Reshaping a minibinder for a CheX-like protein

An arginine sits on a strand at one end of this binding site, a positive charge near a patch of methionine, leucine and valine. The target is a chemotaxis phosphatase CheX-like domain-containing protein from Thermodesulfobacteriota, possibly just one domain of it.

Target sequence: MDLDLQKQIIDSTQAVFDTMLMMPLTPGMSLAEKVYEFKNSISGMLGFAGEIQGMLTIHCPQEVAFAITSALLGMDVDEVDADVKDTVGEMANMILGGIKDGFTEHGVEINLAVPTVLAGRSYRVSGMDDASWTTVPFYLDEGELLVELKLKAPK

Starting binder: DEDGKEKVQLLLRDKNGDVIQEESDFESEDDDEVEIEIKLSDGTTLTIKIKPGDVDDDKVDELFDALFKLHIAQADNPEKVQEALEELLDIIRR

Co-folded model of the target and the binder:
């Protein structure tokens, strides 16, 4: 069974933004090259294991993270705090949850870990050099967020 | 003021937010540091704050590979979570 990772990412991410946030979201084309460096950002990372192993990562510029947090909690947000970090982690949970459902429909079962959240003015994210990767950008009025799915190669 | 070296703060909190353990090379003075917040399935939280030094791409790769192993343990092998966490901390403390 082939897993269409770009489609899984787009479908799950759009569903979360449509149903939980009511925010307009435009998917872009999958990236041709990895992005390693992030500025004024928050990233949510969530690993998974089972019939396949991998890592979902979302990268939000802080203004995008503020908008998402505001939409989810119904309040104004203008700084990175615990609410913003929790929101980014929960976004990773919701998006990977939708991808898990898509995998289940194709006969692939996975279990999710617990999110890790990174935040800072300038940082790098890398690792899993032997994994396949698919990164889809999504465009909002507040900026561009990235959703990246890395998979350990199946045999 | 050690030239080029990263400085690290480690805070472990229980599910209520109370500090269980703390190790620190520096006091946090501003928001230049990078923060990594790792939640464990029992509700405890490990916060790692890093004041950057010289960039070492190999150490960054090792850090995220160890983080991946921690996530895999959380998802699939709970008995290995402590070992994976200790490996991650060893990389950070170097």

The 94-residue binder pairs its third strand with a target strand and lays its helix across the neighboring surface. All structures here are models, and every verdict on binding is computed from them rather than measured.

1. Q: Binder Val34, on the pairing strand, rests against target Tyr123. Which is predicted to bind more strongly, V34Q or the starting design? A: The variant appears stronger, and V34Q is kept. Gln34 still meets Tyr123 and adds a hydrogen bond to the backbone of target Ser122, a likely benefit of its longer, polar side chain.

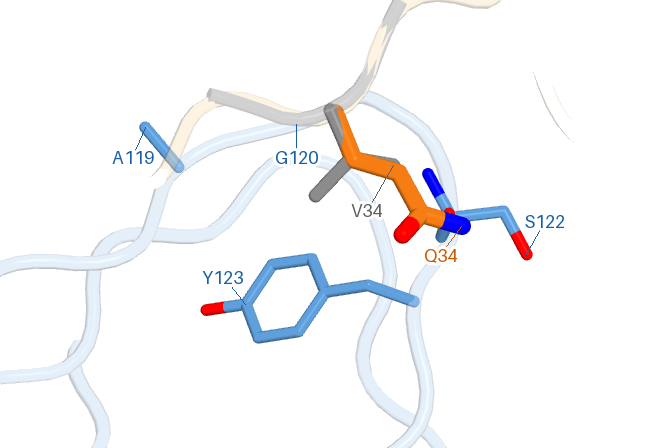
V34Q near target Ser122 and Tyr123, with the old side chain gray, the new one orange and target residues blue. Here and below, any dashes link polar atoms that lie close in one sampled model; the text goes by what most predictions agree on, which may be fewer bonds.

2. Q: On the same strand, binder Leu40 only grazes target Val114. Is L40W worse at binding than the best design so far? A: Yes, it is predicted to be far worse. Tryptophan finds no stable target contact. Its bulk may disturb the binder's own packing, but the contacts do not explain the loss.

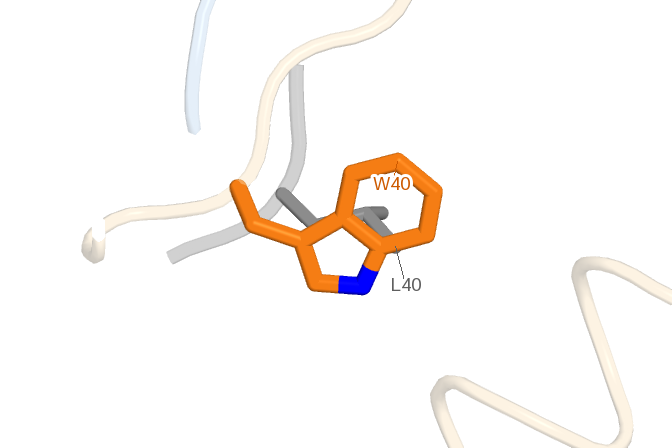
L40W, with no target residue close enough to draw.

3. Q: Binder Gln34 touches target Tyr123 and hydrogen-bonds to Ser122. Would Q34H be a gain or a loss? A: A predicted loss, so glutamine stays. Histidine keeps the tyrosine contact but drops the hydrogen bond, supporting the idea that this bond gives glutamine its edge.

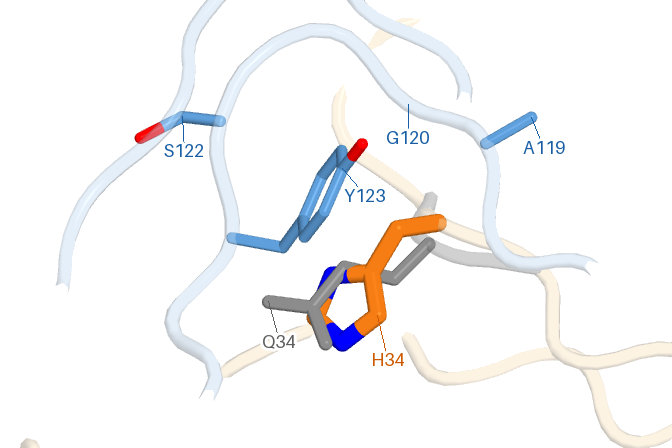
Q34H beside target Ser122 and Tyr123.

4. Q: Binder loop residue Glu33 skims the target, Glu37 pairs with target Val117 near Asp86, Ile38 contacts target Thr116, and helix residue Asp57 salt-bridges target Arg124. How do E33D, E37Q, I38T and D57N together rank against the best design so far? A: The variant is predicted to bind far more weakly. Strand pairing survives and Thr38 hydrogen-bonds to Thr116, while the salt bridge becomes a hydrogen bond. Losing that charge pair or the isoleucine's bulk could matter, but neither is isolated.

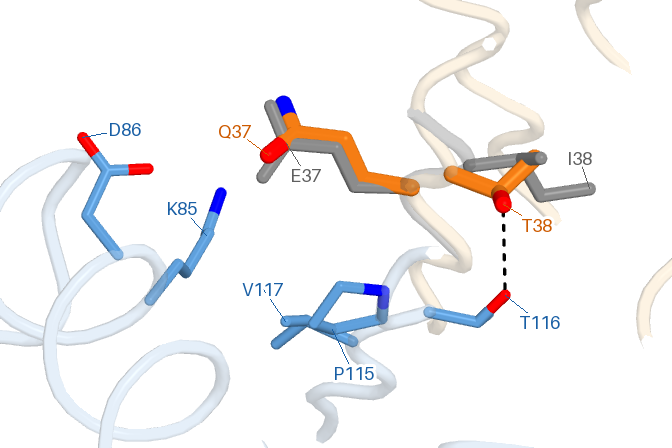
E37Q and I38T near target Asp86, Thr116 and Val117.

5. Q: Binder Asp31, in a loop, brushes target Arg121. Is D31Y worse at binding? A: No, it is predicted to be equivalent, and is not kept. The tyrosine makes no lasting contact, suggesting that this position is peripheral.

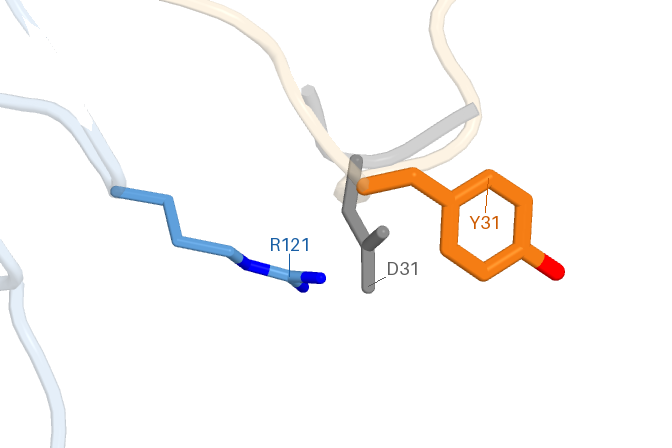
D31Y near target Arg121.

6. Q: On the binder strand, Glu35 salt-bridges target Lys85 and Ile38 meets target Thr116. On the helix, Asp61 hydrogen-bonds to target Ser126 and Gly127, while Phe64 covers target Met45, Leu118, Val125 and Ser126. Would E35I, I38Y, D61Q and F64Y together be a gain or a loss? A: A large predicted loss. The salt bridge and those hydrogen bonds vanish, as does binder Gln34's bond, and Tyr64 trades Leu118 for other neighbors. The lost polar links are plausible causes, though no single change can be blamed.

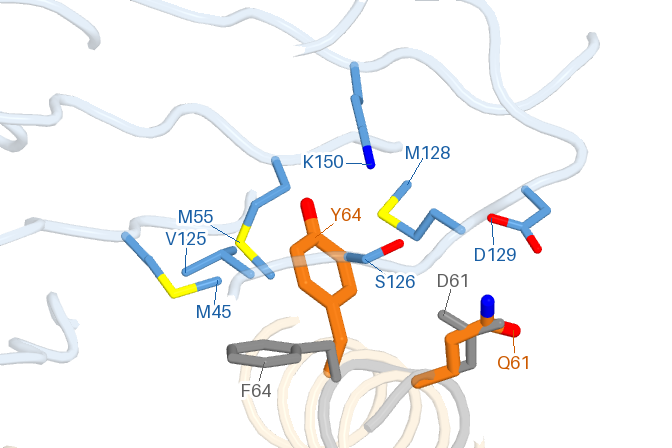
F64Y and D61Q among target Met45, Met55, Val125, Ser126 and Met128.

7. Q: Binder Ser41, in the loop after the pairing strand, hardly reaches target Val114. Which binds more strongly, S41F or the best design so far? A: The variant, by prediction, and S41F carries forward. The ring lies against target Ala113 and Val114, probably burying nonpolar surface that serine is too small to cover.

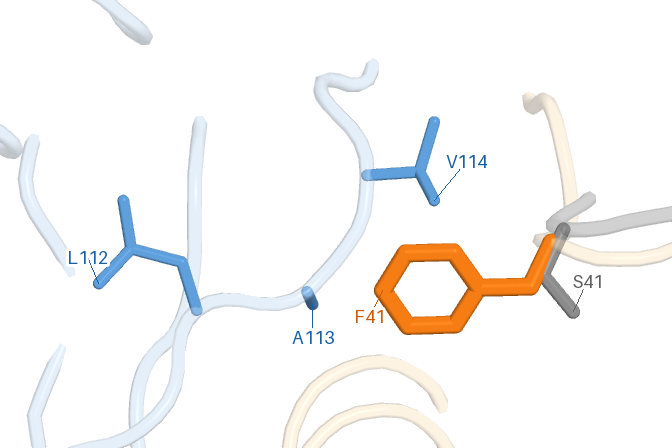
S41F beside target Leu112, Ala113 and Val114.

8. Q: Binder Glu37 pairs backbone to backbone with target Val117. Is E37I worse at binding? A: No, the two are modeled as equivalent, and the change is not adopted here. Isoleucine makes the same hydrogen bond, which involves no side-chain atoms and may explain the tolerance.

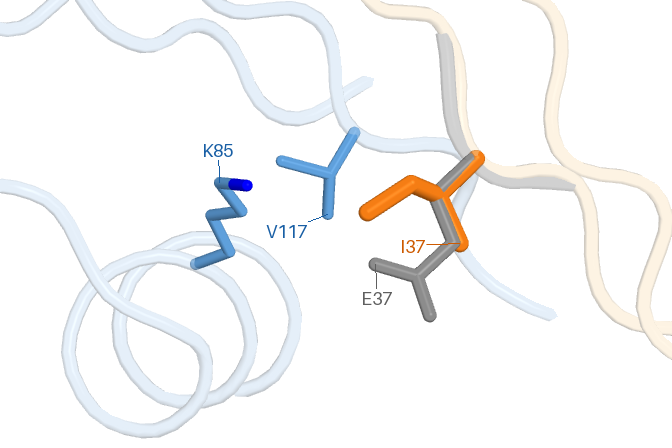
E37I near target Lys85 and Val117.

9. Q: Binder Asp76, on the helix, leans on target Ala49. Would D76G be a gain or a loss? A: Neither is predicted, so aspartate remains. Glycine gives up most of the contact, which suggests it contributes little.

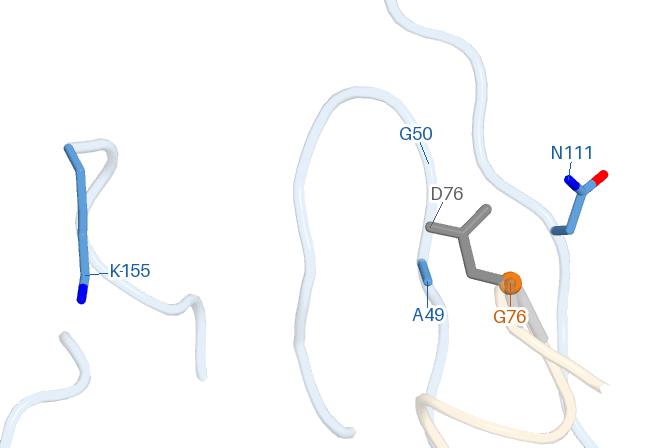
D76G near target Ala49, Gly50 and Asn111.

10. Q: Binder Glu33 grazes the target. Along the binder helix, Leu67 meets target Thr116, Gln74 meets target Ala113, and Ala75 nestles among target Phe48, Ala49, Asn111 and Ala113. How do E33D, L67A, Q74E and A75E together rank against the best design so far? A: Predicted binding is far weaker. The variant cannot be placed reliably on the target, so its contacts are unknown. Forcing glutamate into alanine's snug space is one possible cause among several.

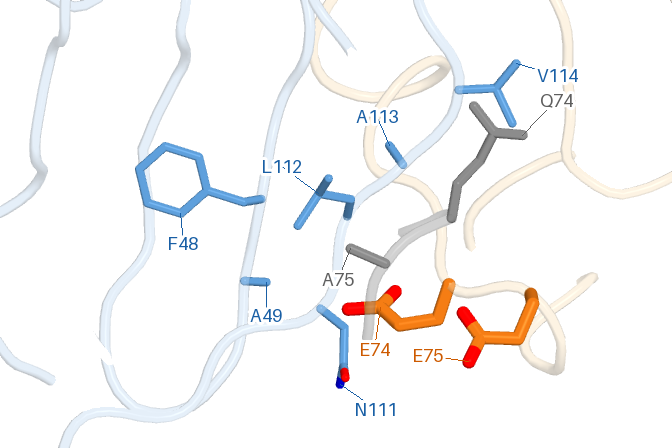
A75E and Q74E laid onto the earlier design's pose, near target Phe48, Ala49, Asn111 and Ala113.

11. Q: Binder Asp1 has no stable target contact, Glu33 skims target Ala119 to Arg121, Glu37 pairs with target Val117, and Asp57 salt-bridges target Arg124. Is a variant with D1S, E33V, E37I and D57F worse at binding? A: No, it is predicted to be better, and all four changes are kept. Binder Phe57 and Val60 now press against Arg124, while the other changed positions keep their contact patterns. An aromatic ring can lie favorably along arginine, and E37I alone was neutral, so D57F is a plausible but unproven contributor.

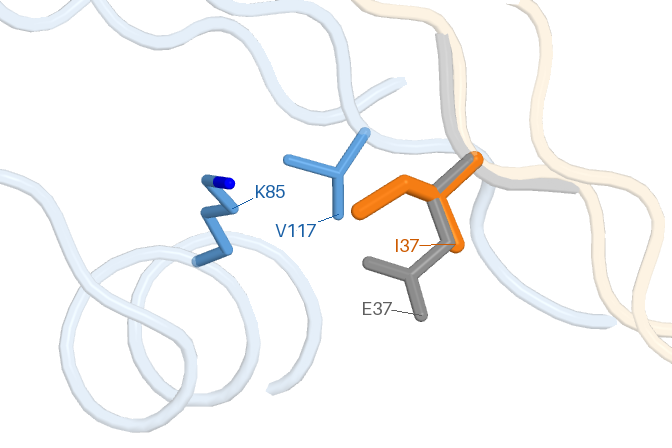
E37I beside target Lys85 and Val117.

12. Q: Binder Val33 brushes the target, Glu35 salt-bridges target Lys85, Phe57 lies on target Arg124, and helix residue Ile72 touches target Ala49 and Gln53. Would V33D, E35Y, F57Q and I72Q together be a gain or a loss? A: A computed loss. Gln72 gains a hydrogen bond to the backbone of target Phe48, but that apparently cannot offset losses that include the salt bridge and most of the packing around Arg124. The individual effects remain unresolved.

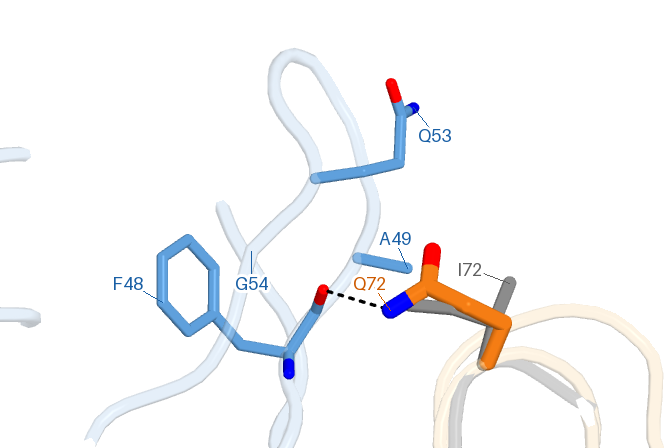
I72Q among target Phe48, Ala49, Gln53 and Gly54.

13. Q: Binder Asp31 lightly touches target Arg121. Which binds more strongly, D31Q or the best design so far? A: Neither; they look equivalent in the prediction, and aspartate stays. Glutamine's contact is just as faint, again pointing to a peripheral position.

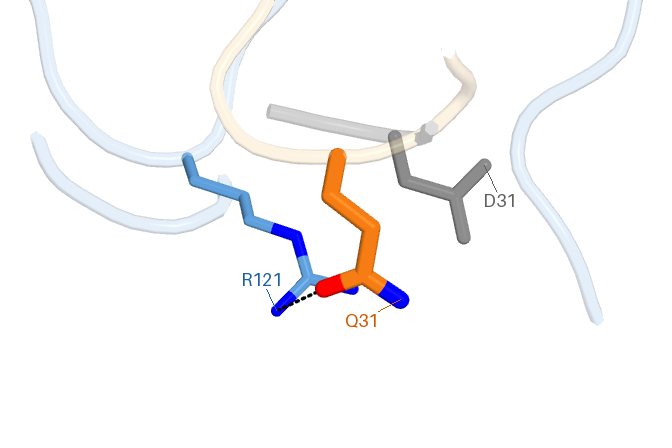
D31Q near target Arg121.

14. Q: Binder Val60, on the helix, rests against target Arg124. Is V60D worse at binding? A: No, it is expected to bind about equally, and valine is retained. Asp60 forms a salt bridge with the arginine, but the cost of shedding water and losing nonpolar contact may cancel the benefit.

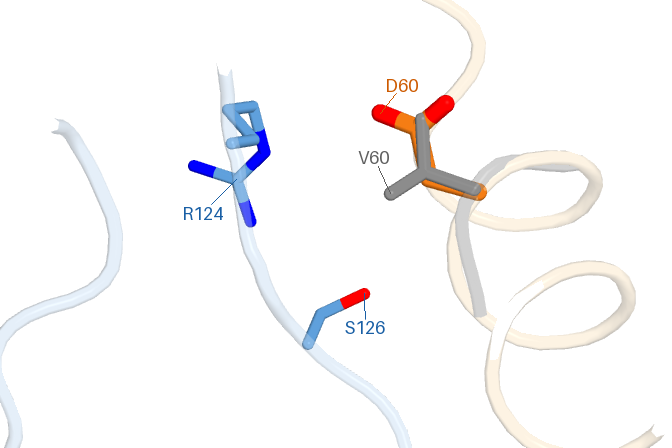
V60D beside target Arg124 and Ser126.

15. Q: Binder Ile37 shares a backbone hydrogen bond with target Val117. Would I37F be a gain or a loss? A: Neither, as modeled, so isoleucine stays. The bond persists and the ring adds no steady contact, consistent with a position that works through its backbone.

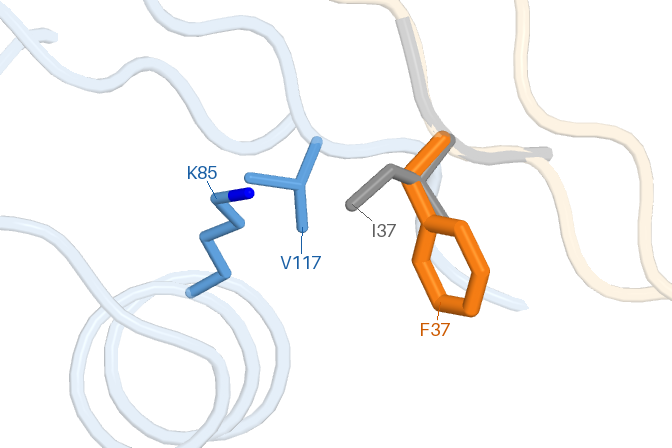
I37F near target Lys85 and Val117.

The best design overall is variant 11, which carries D1S, E33V, V34Q, E37I, S41F and D57F. It is predicted to bind far better than the start, with a confidently modeled interface.

Final binder: SEDGKEKVQLLLRDKNGDVIQEESDFESEDDDVQEIIIKLFDGTTLTIKIKPGDVDFDKVDELFDALFKLHIAQADNPEKVQEALEELLDIIRR

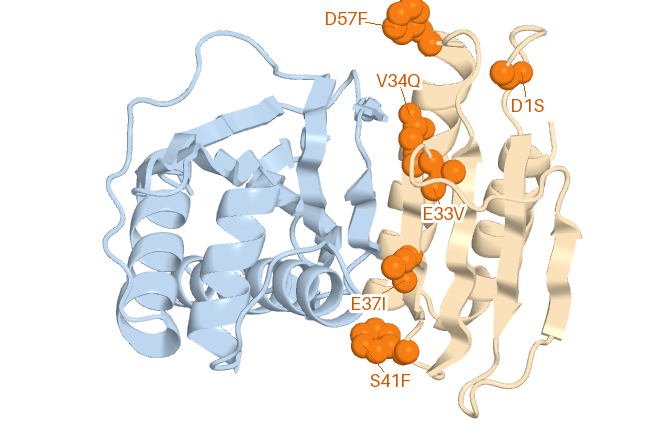
The final complex, with the target pale blue, the binder pale orange and side chains that differ from the start as orange spheres.

What does this target want? The predictions favor a binder strand paired with target Val117 and Ala119, with glutamine at binder position 34 to reach the backbone of target Ser122 and phenylalanine at 41 to cover target Ala113 and Val114. Each of these two side chains improves predicted binding as a single change.

Less directly, the combined changes favor an aromatic ring at binder position 57 against target Arg124. They also support keeping the binder's Glu35 and Asp61 for polar links, Ile38, Phe64, Leu67 and Ile72 for nonpolar packing, and a small Ala75. Binder Phe68 and His71 make broad contacts but are never varied.

Binder positions 31, 37, 60 and 76 tolerate the single changes tried, and even a new salt bridge from 60 brings no predicted gain. The predictions argue against tryptophan at 40, histidine at 34, and combinations that strip away polar links or put charges on the closely packed face of the helix around Ala75.